# Minibinder mutants against a DUF3830 domain-containing protein

The target is a DUF3830 domain-containing protein from Bacillaceae.

Target sequence: MKRIRFRFEGGGEVSATLLEEKAPLTCEKIWNALPLESIVTQSRWSGRELNFTYNEQDLPTRENQTIYTSLGEVCYWRDWNWEEEGTLPQALAIYYGAELARSHKGSEPVNVIAQVDYPEFDKLVQIGERIWLEGKEKIYIEKLES

Starting binder sequence: GIREELLRMVDRVDADPALKEEARRAIREAVFDEKKTKRSKEFIEDYEDAVAMGFDTPYYNALLLLDLILYLR

Computed backbone of the complex, before any changes:
Amino acid sequence: MKRIRFRFEGGGEVSATLLEEKAPLTCEKIWNALPLESIVTQSRWSGRELNFTYNEQDLPTRENQTIYTSLGEVCYWRDWNWEEEGTLPQALAIYYGAELARSHKGSEPVNVIAQVDYPEFDKLVQIGERIWLEGKEKIYIEKLES
Amino acid sequence: GIREELLRMVDRVDADPALKEEARRAIREAVFDEKKTKRSKEFIEDYEDAVAMGFDTPYYNALLLLDLILYLR
Repeated sequence: MKRIRFRFEGGGEVSATLLEEKAPLTCEKIWNALPLESIVTQSRWSGRELNFTYNEQDLPTRENQTIYTSLGEVCYWRDWNWEEEGTLPQALAIYYGAELARSHKGSEPVNVIAQVDYPEFDKLVQIGERIWLEGKEKIYIEKLES
Repeated sequence: GIREELLRMVDRVDADPALKEEARRAIREAVFDEKKTKRSKEFIEDYEDAVAMGFDTPYYNALLLLDLILYLR
């Protein structure tokens, strides 16, 4: 199974396993875009969510969607009803608590595409709380090929 | 300083007046150290980005102000 690493410039890292059976197209498209460098922020409207920029043109369809997210879930979101010119809003997210997925428009479905390793949940919570208190920082997303 | 910048932001935000007044109270009462100042500037940046993208709805603005109040207290 394909695995990825999230490295936080302010310290710490977590690893996740792609949910390739449940979200095959989203997982493939994300995998092929790695490595990525982005800016991570804590997104208040969805609670305990680490949100970071993702801007790829090869868009996945809706896969493995939920509006109820859990600790350790990695999700893909876009404005699913975008009809405007300009850059389509897209994001990747790591949830560090159980939440309702939301955007500026309210409740929004997300594709659940990876799961952070259970032994790293306490560390993930600590990273999320730090970013909430200290602000945005760089994040690096890379393949773990073993 | 950062206190005046935050108060100017709240004045511009389209949100419920009672929520805006609660945010102003939180801003006036807060003590700003280096970390809180850095993070507070990011609230302003987040608002300006939302305006630029057309995401500054009353819903988004209410969530931004609630998060700011929680952060400052």

All structures and binding outcomes described here are computed predictions, not measurements.

## 1. R39F/D67E

Binder R39 hydrogen-bonds to the backbone of target W132 but lies near the like-charged target R44, with which binder D67 forms a salt bridge. What does R39F/D67E do?

Result: Predicted affinity falls, and the starting design remains the baseline. The mutant cannot be placed reliably on the target, so no contacts show which substitution is responsible.

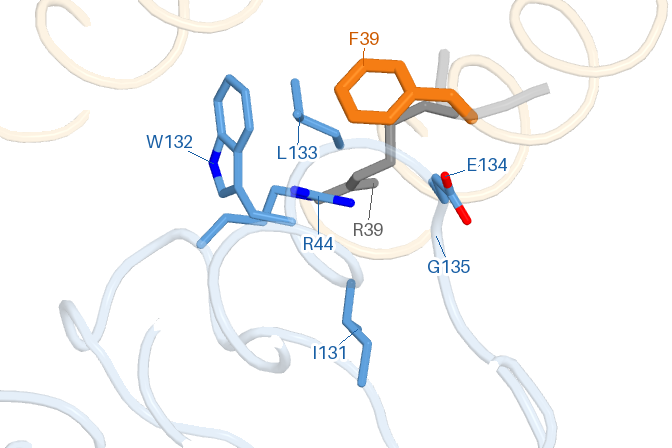
R39F near target R44, W132 and E134, with the old side chain gray, the new one orange and target residues blue. The close-ups each come from a single predicted structure, whose polar contacts are dashed; the text goes by what most predictions agree on, which may be fewer bonds.

## 2. E42H

E42, in the binder's helix 3, rests against target G135 and K136 and hydrogen-bonds to the latter's backbone. How does histidine compare?

Result: E42H comes out behind in the prediction, with no dependable bound arrangement. The ring may be a poor stand-in for a flexible, negatively charged side chain.

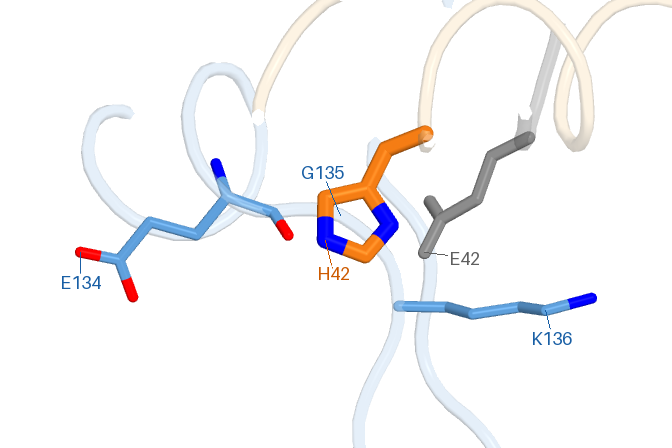
E42H beside target E134, G135 and K136.

## 3. E42Y/L63I

Binder E42 contacts target G135 and K136, while L63, in helix 4, lies against target W45. What happens with tyrosine at 42 and isoleucine at 63?

Result: The pair lowers predicted affinity and leaves the binding position uncertain. Either the bulky ring or the shifted branch point could disturb the fit.

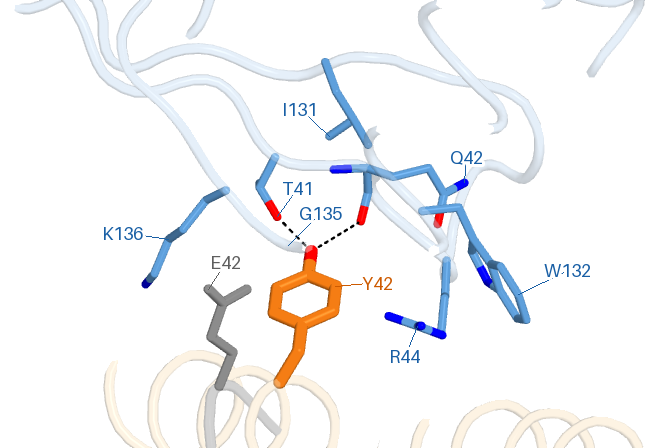
E42Y among target R44, W132, G135 and K136.

## 4. F55H

F55, in a binder loop, sits against target P89 and H104. Does a smaller, more polar ring make a difference?

Result: Predicted affinity is about the same, and the baseline keeps F55. Histidine still meets H104, although the P89 contact goes, as does the packing of binder D67 against target R44. A ring beside H104 may be enough here.

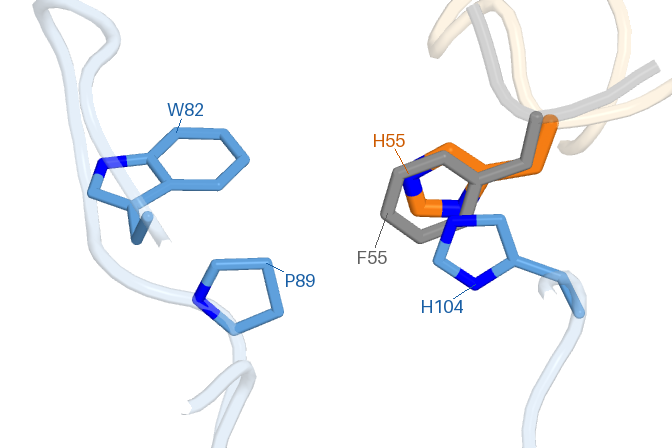
F55H with target W82, P89 and H104.

## 5. L70D

Binder L70, in helix 4, only grazes target W132. What follows when it becomes aspartate?

Result: Predicted affinity rises, and L70D enters the baseline. D70 forms a salt bridge with target R44. New hydrogen bonds also reach the target backbone, from binder R39 to Q42 and from binder D67 to R44 and W45. The gain probably comes from trading an underused hydrophobic group for a charge that complements the arginine.

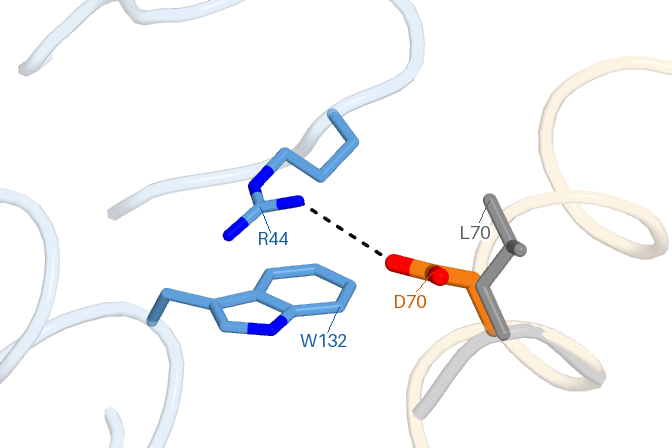
L70D beside target R44 and W132.

## 6. D70M

Binder D70 now pairs with target R44. How does the longer, uncharged methionine fare in its place?

Result: This mutant comes out behind in the prediction. M70 merely brushes target W132, and the salt bridge disappears. Binder R39 and D67 lose their bonds to target Q42 and R44, and binder Y60 leaves target H104. Methionine behaves much like leucine, suggesting that the acid is what helps.

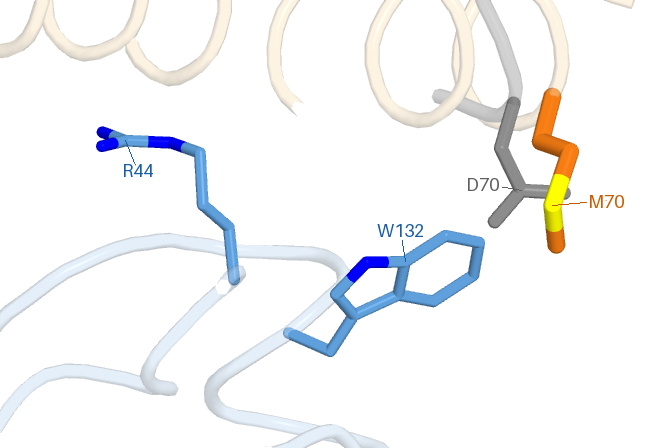
D70M beside target R44 and W132.

## 7. T57Q

From the binder's loop, T57 hydrogen-bonds to the backbone of target H104. What is the effect of glutamine?

Result: Predicted affinity falls. Q57 makes no lasting contact with the target, and binder D67 loses touch with target W45. Glutamine can form hydrogen bonds too, but its polar group probably sits too far out to reproduce this one.

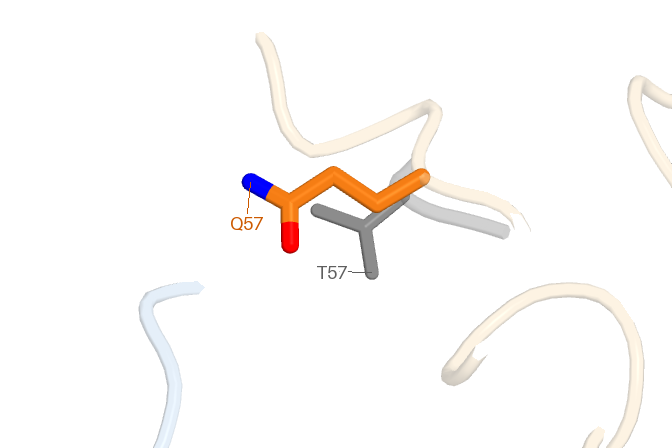
T57Q, with the old binder laid onto the new pose and no target residue close enough to draw.

## 8. K35R/R39V

In helix 3, binder K35 forms a salt bridge with target E134, and binder R39 bonds to the backbone of target Q42 and W132. How does K35R/R39V change things?

Result: The mutant comes out ahead in the prediction and becomes the baseline. R35 lies against target L133 and E134, and V39 against E134. Binder F43 now meets target R44, while binder D67 exchanges its backbone bonds and target W45 contact for a salt bridge with R44 and a hydrogen bond to W132. Removing a positive charge near R44 plausibly helps, though neither substitution is tested alone.

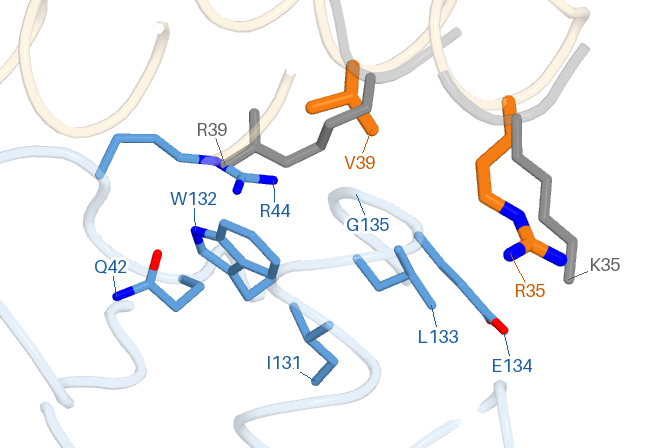
K35R/R39V with target R44, W132, L133 and E134.

## 9. Y59G

Binder Y59, in helix 4, leans on target R102 and G106. What if its side chain is removed?

Result: Predicted affinity falls with glycine, which holds no steady contact with the target. The missing aromatic surface is the likely cause, and glycine may also loosen the helix.

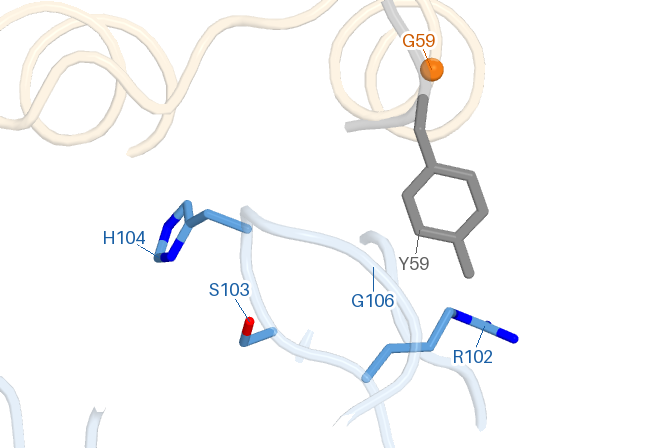
Y59G near target R102, H104 and G106.

## 10. V39D/Y59W

Binder V39 touches target E134, and binder Y59 touches target R102 and G106. What comes of placing aspartate at 39 and tryptophan at 59?

Result: The pair comes out far behind in the prediction, and no reliable complex emerges. Aspartate might be repelled by E134, or tryptophan might crowd the target loop, but the effects cannot be separated.

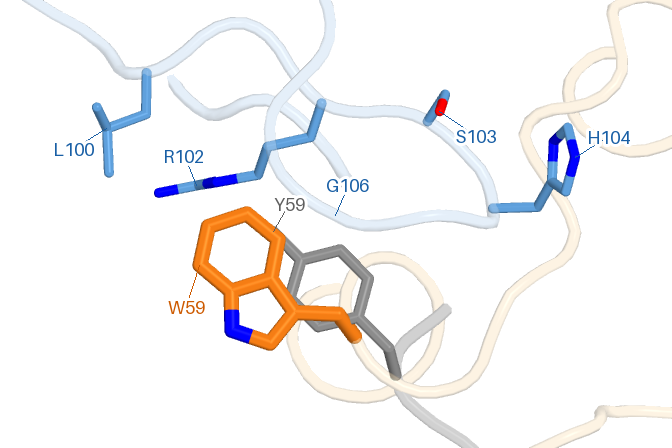
Y59W near target R102, S103, H104 and G106.

## 11. D67E

Binder D67, in helix 4, lies against target R44, forms a salt bridge with it and hydrogen-bonds to target W132. Does lengthening the acid matter?

Result: Predicted affinity holds roughly level, so D67 stays. E67 keeps the R44 packing and the W132 bond but drops the salt bridge, which therefore seems dispensable. This also hints that R39F is the costly part of the first mutant, although the baseline differs.

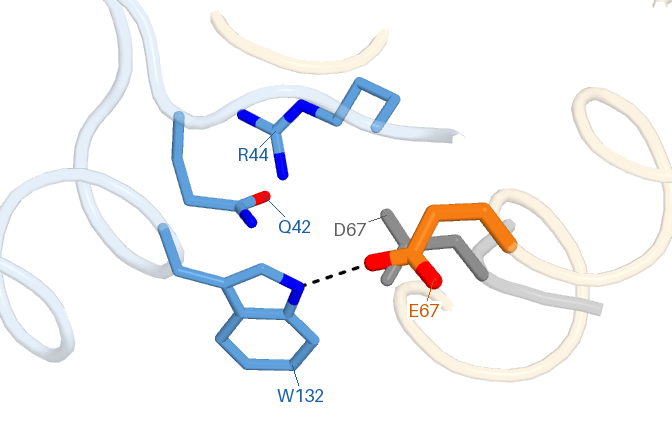
D67E with target Q42, R44 and W132.

## 12. D46E

Binder D46, in helix 3, scarcely reaches target R44. What does an extra methylene group do here?

Result: Predicted affinity rises, and D46E is carried forward. E46 rests on target W45 and hydrogen-bonds to it. Target R44 gains a salt bridge from binder E42 and packing from binder L64. Meanwhile, binder D67 swaps its R44 salt bridge and its bond to target W132 for a bond to the W45 backbone. The larger side chain appears to fill space that aspartate leaves open.

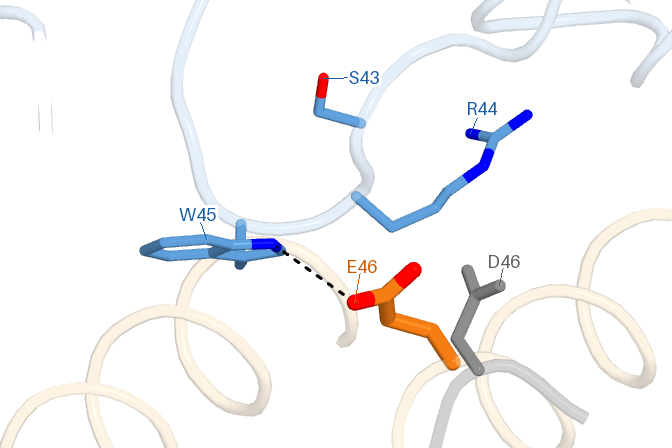
D46E beside target S43, R44 and W45.

## 13. E42D

Binder E42 now forms a salt bridge with target R44 while also contacting target G135 and K136. How does the same charge perform on a shorter side chain?

Result: Predicted affinity falls sharply. D42 keeps its hold on K136 but loses R44 and G135. Binder L64 also parts from R44, and binder D67 loses its bond to target W45. Glutamate's reach seems necessary to span this site.

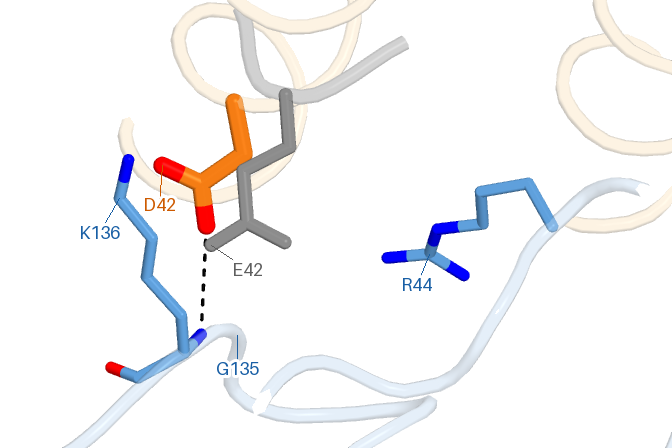
E42D with target R44, G135 and K136.

## 14. V39W

Binder V39 is a compact neighbor of target E134. What happens when tryptophan takes its place?

Result: V39W comes out far behind in the prediction. W39 meets target R44 and bonds to the backbone of target W132, and binder D67 regains its polar links to both residues. However, binder E42 loses its R44 salt bridge, and binder T57 and D67 lose their backbone bonds to target H104 and W45. The large ring probably displaces interactions worth more than those it adds.

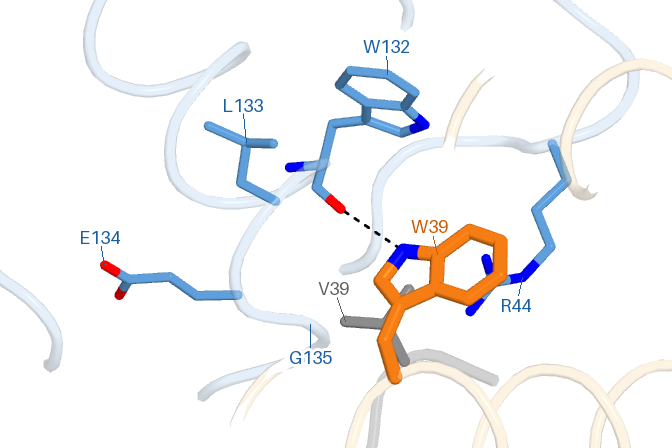
V39W among target R44, W132, L133 and E134.

## 15. V39E/L63Y

Binder V39 and L63 make contact with target E134 and W45, respectively. How do glutamate at 39 and tyrosine at 63 compare?

Result: Predicted affinity falls steeply, and the mutant's position on the target is unresolved. Repulsion from E134 and crowding at W45 are both plausible, but neither is isolated.

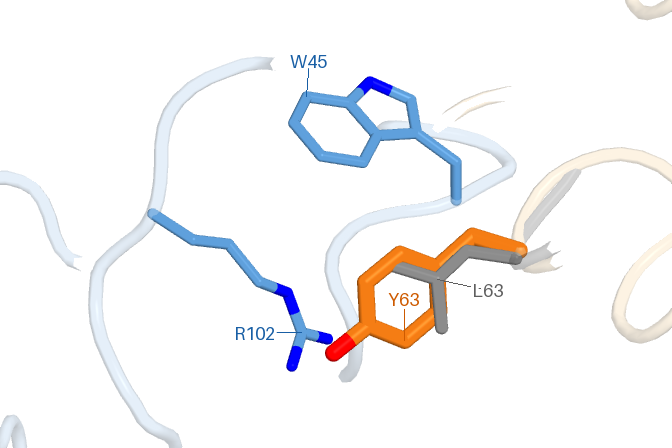
L63Y near target W45 and R102, with the mutant laid onto the earlier design's pose.

## 16. L63N

Binder L63 presents a hydrophobic surface to target W45. What does asparagine, similar in size but polar, do there?

Result: The prediction puts L63N far behind. N63 only skims target W45 and R102, binder L64 loses target R44, and binder D67 loses its bond to the W45 backbone. An amide is probably a poor substitute for leucine's nonpolar fit against the indole ring.

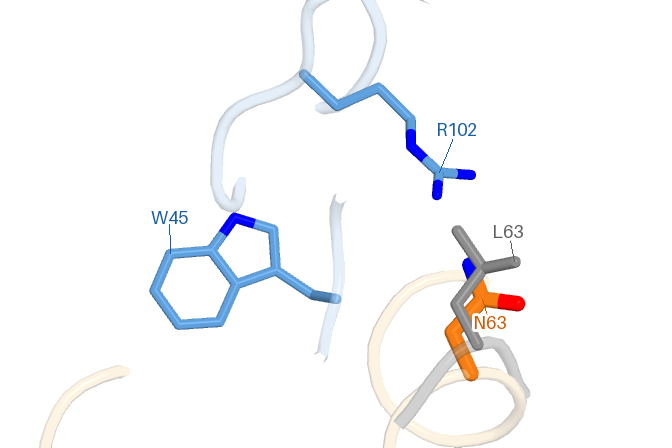
L63N beside target W45 and R102.

## 17. K38Y/L64D

Binder K38, in helix 3, hydrogen-bonds to the backbone of target E134 and K136. L64, in helix 4, nestles against target R44 and W45. What is the effect of K38Y/L64D?

Result: There is a large fall in predicted affinity, with no trustworthy bound structure. Tyrosine may forfeit lysine's hydrogen bonds, or aspartate may bury a charge where nonpolar packing is needed. Their individual costs are unknown.

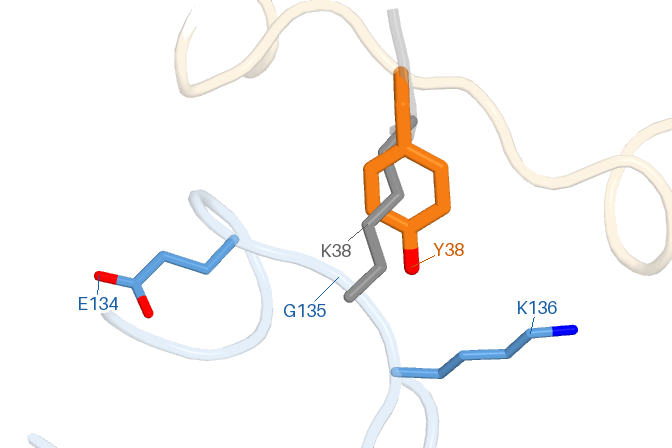
K38Y near target E134, G135 and K136, with the mutant laid onto the earlier design's pose.

## 18. R35A/E46I

Binder R35 lies along target L133 and E134, while binder E46 touches and hydrogen-bonds to target W45. What if they become alanine and isoleucine?

Result: The mutant comes out ahead in the prediction, and both substitutions are kept. A35 has only a glancing contact with L133, and I46 settles against target R44. Binder D67 shifts its hydrogen bond from the W45 backbone to target W132. Isoleucine may fill the space beside R44 and W45 more favorably than either acid, but alanine could also contribute by stabilizing helix 3.

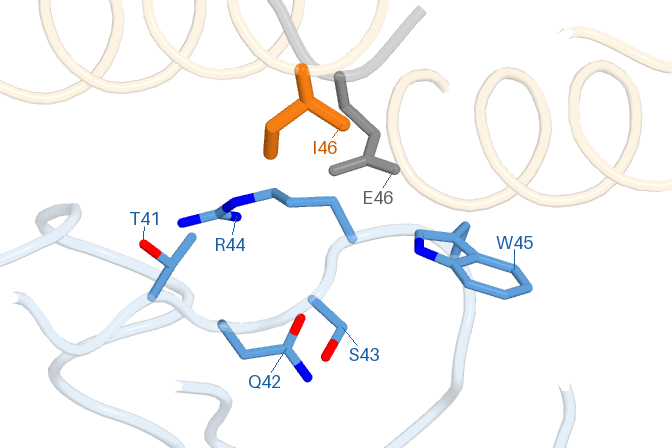
E46I with target S43, R44 and W45.

## The best design and what the target wants

The best design carries K35A/R39V/D46I/L70D. It comes out far ahead of the start in the prediction, with a confidently modelled interface.

Final binder sequence: GIREELLRMVDRVDADPALKEEARRAIREAVFDEAKTKVSKEFIEIYEDAVAMGFDTPYYNALLLLDLIDYLR

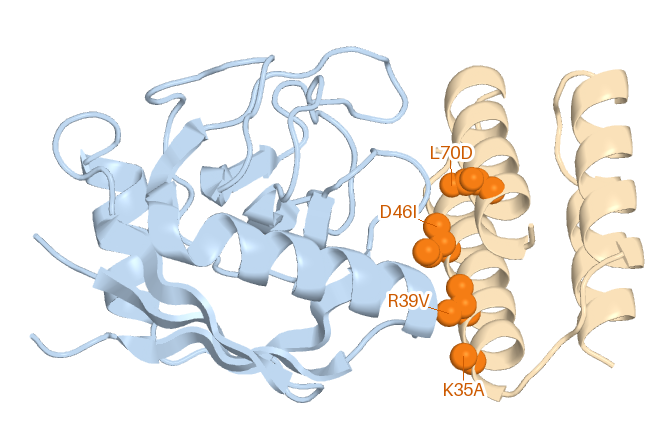
The whole final complex, with the target pale blue, the binder pale orange and side chains that differ from the start as orange spheres.

The predictions favor a binder that surrounds target R44 and W45 with nonpolar side chains and well-placed acids. Binder V39, F43, I46 and L64 lie against R44, while binder Y60, L63 and L64 cover W45. Position 42 favors glutamate, long enough to link R44 with target G135 and K136. Either acid serves at 67. Aspartate is preferred to leucine or methionine at 70, although in the final model it rests on target W132 without its earlier salt bridge.

Toward the edges, the predictions favor threonine at 57 for its bond to target H104, tyrosine over glycine at 59, and either phenylalanine or histidine at 55. Binder K38, E45 and Y71 engage the target from W132 to K136, but none is tested alone.

The clearest things to avoid for predicted affinity are a shorter acid at 42, a bulky ring at 39 and a polar amide at 63. Histidine at 42 and glutamine at 57 are also disfavored. Acids at 39 or 64 look risky, though that evidence comes only from paired substitutions.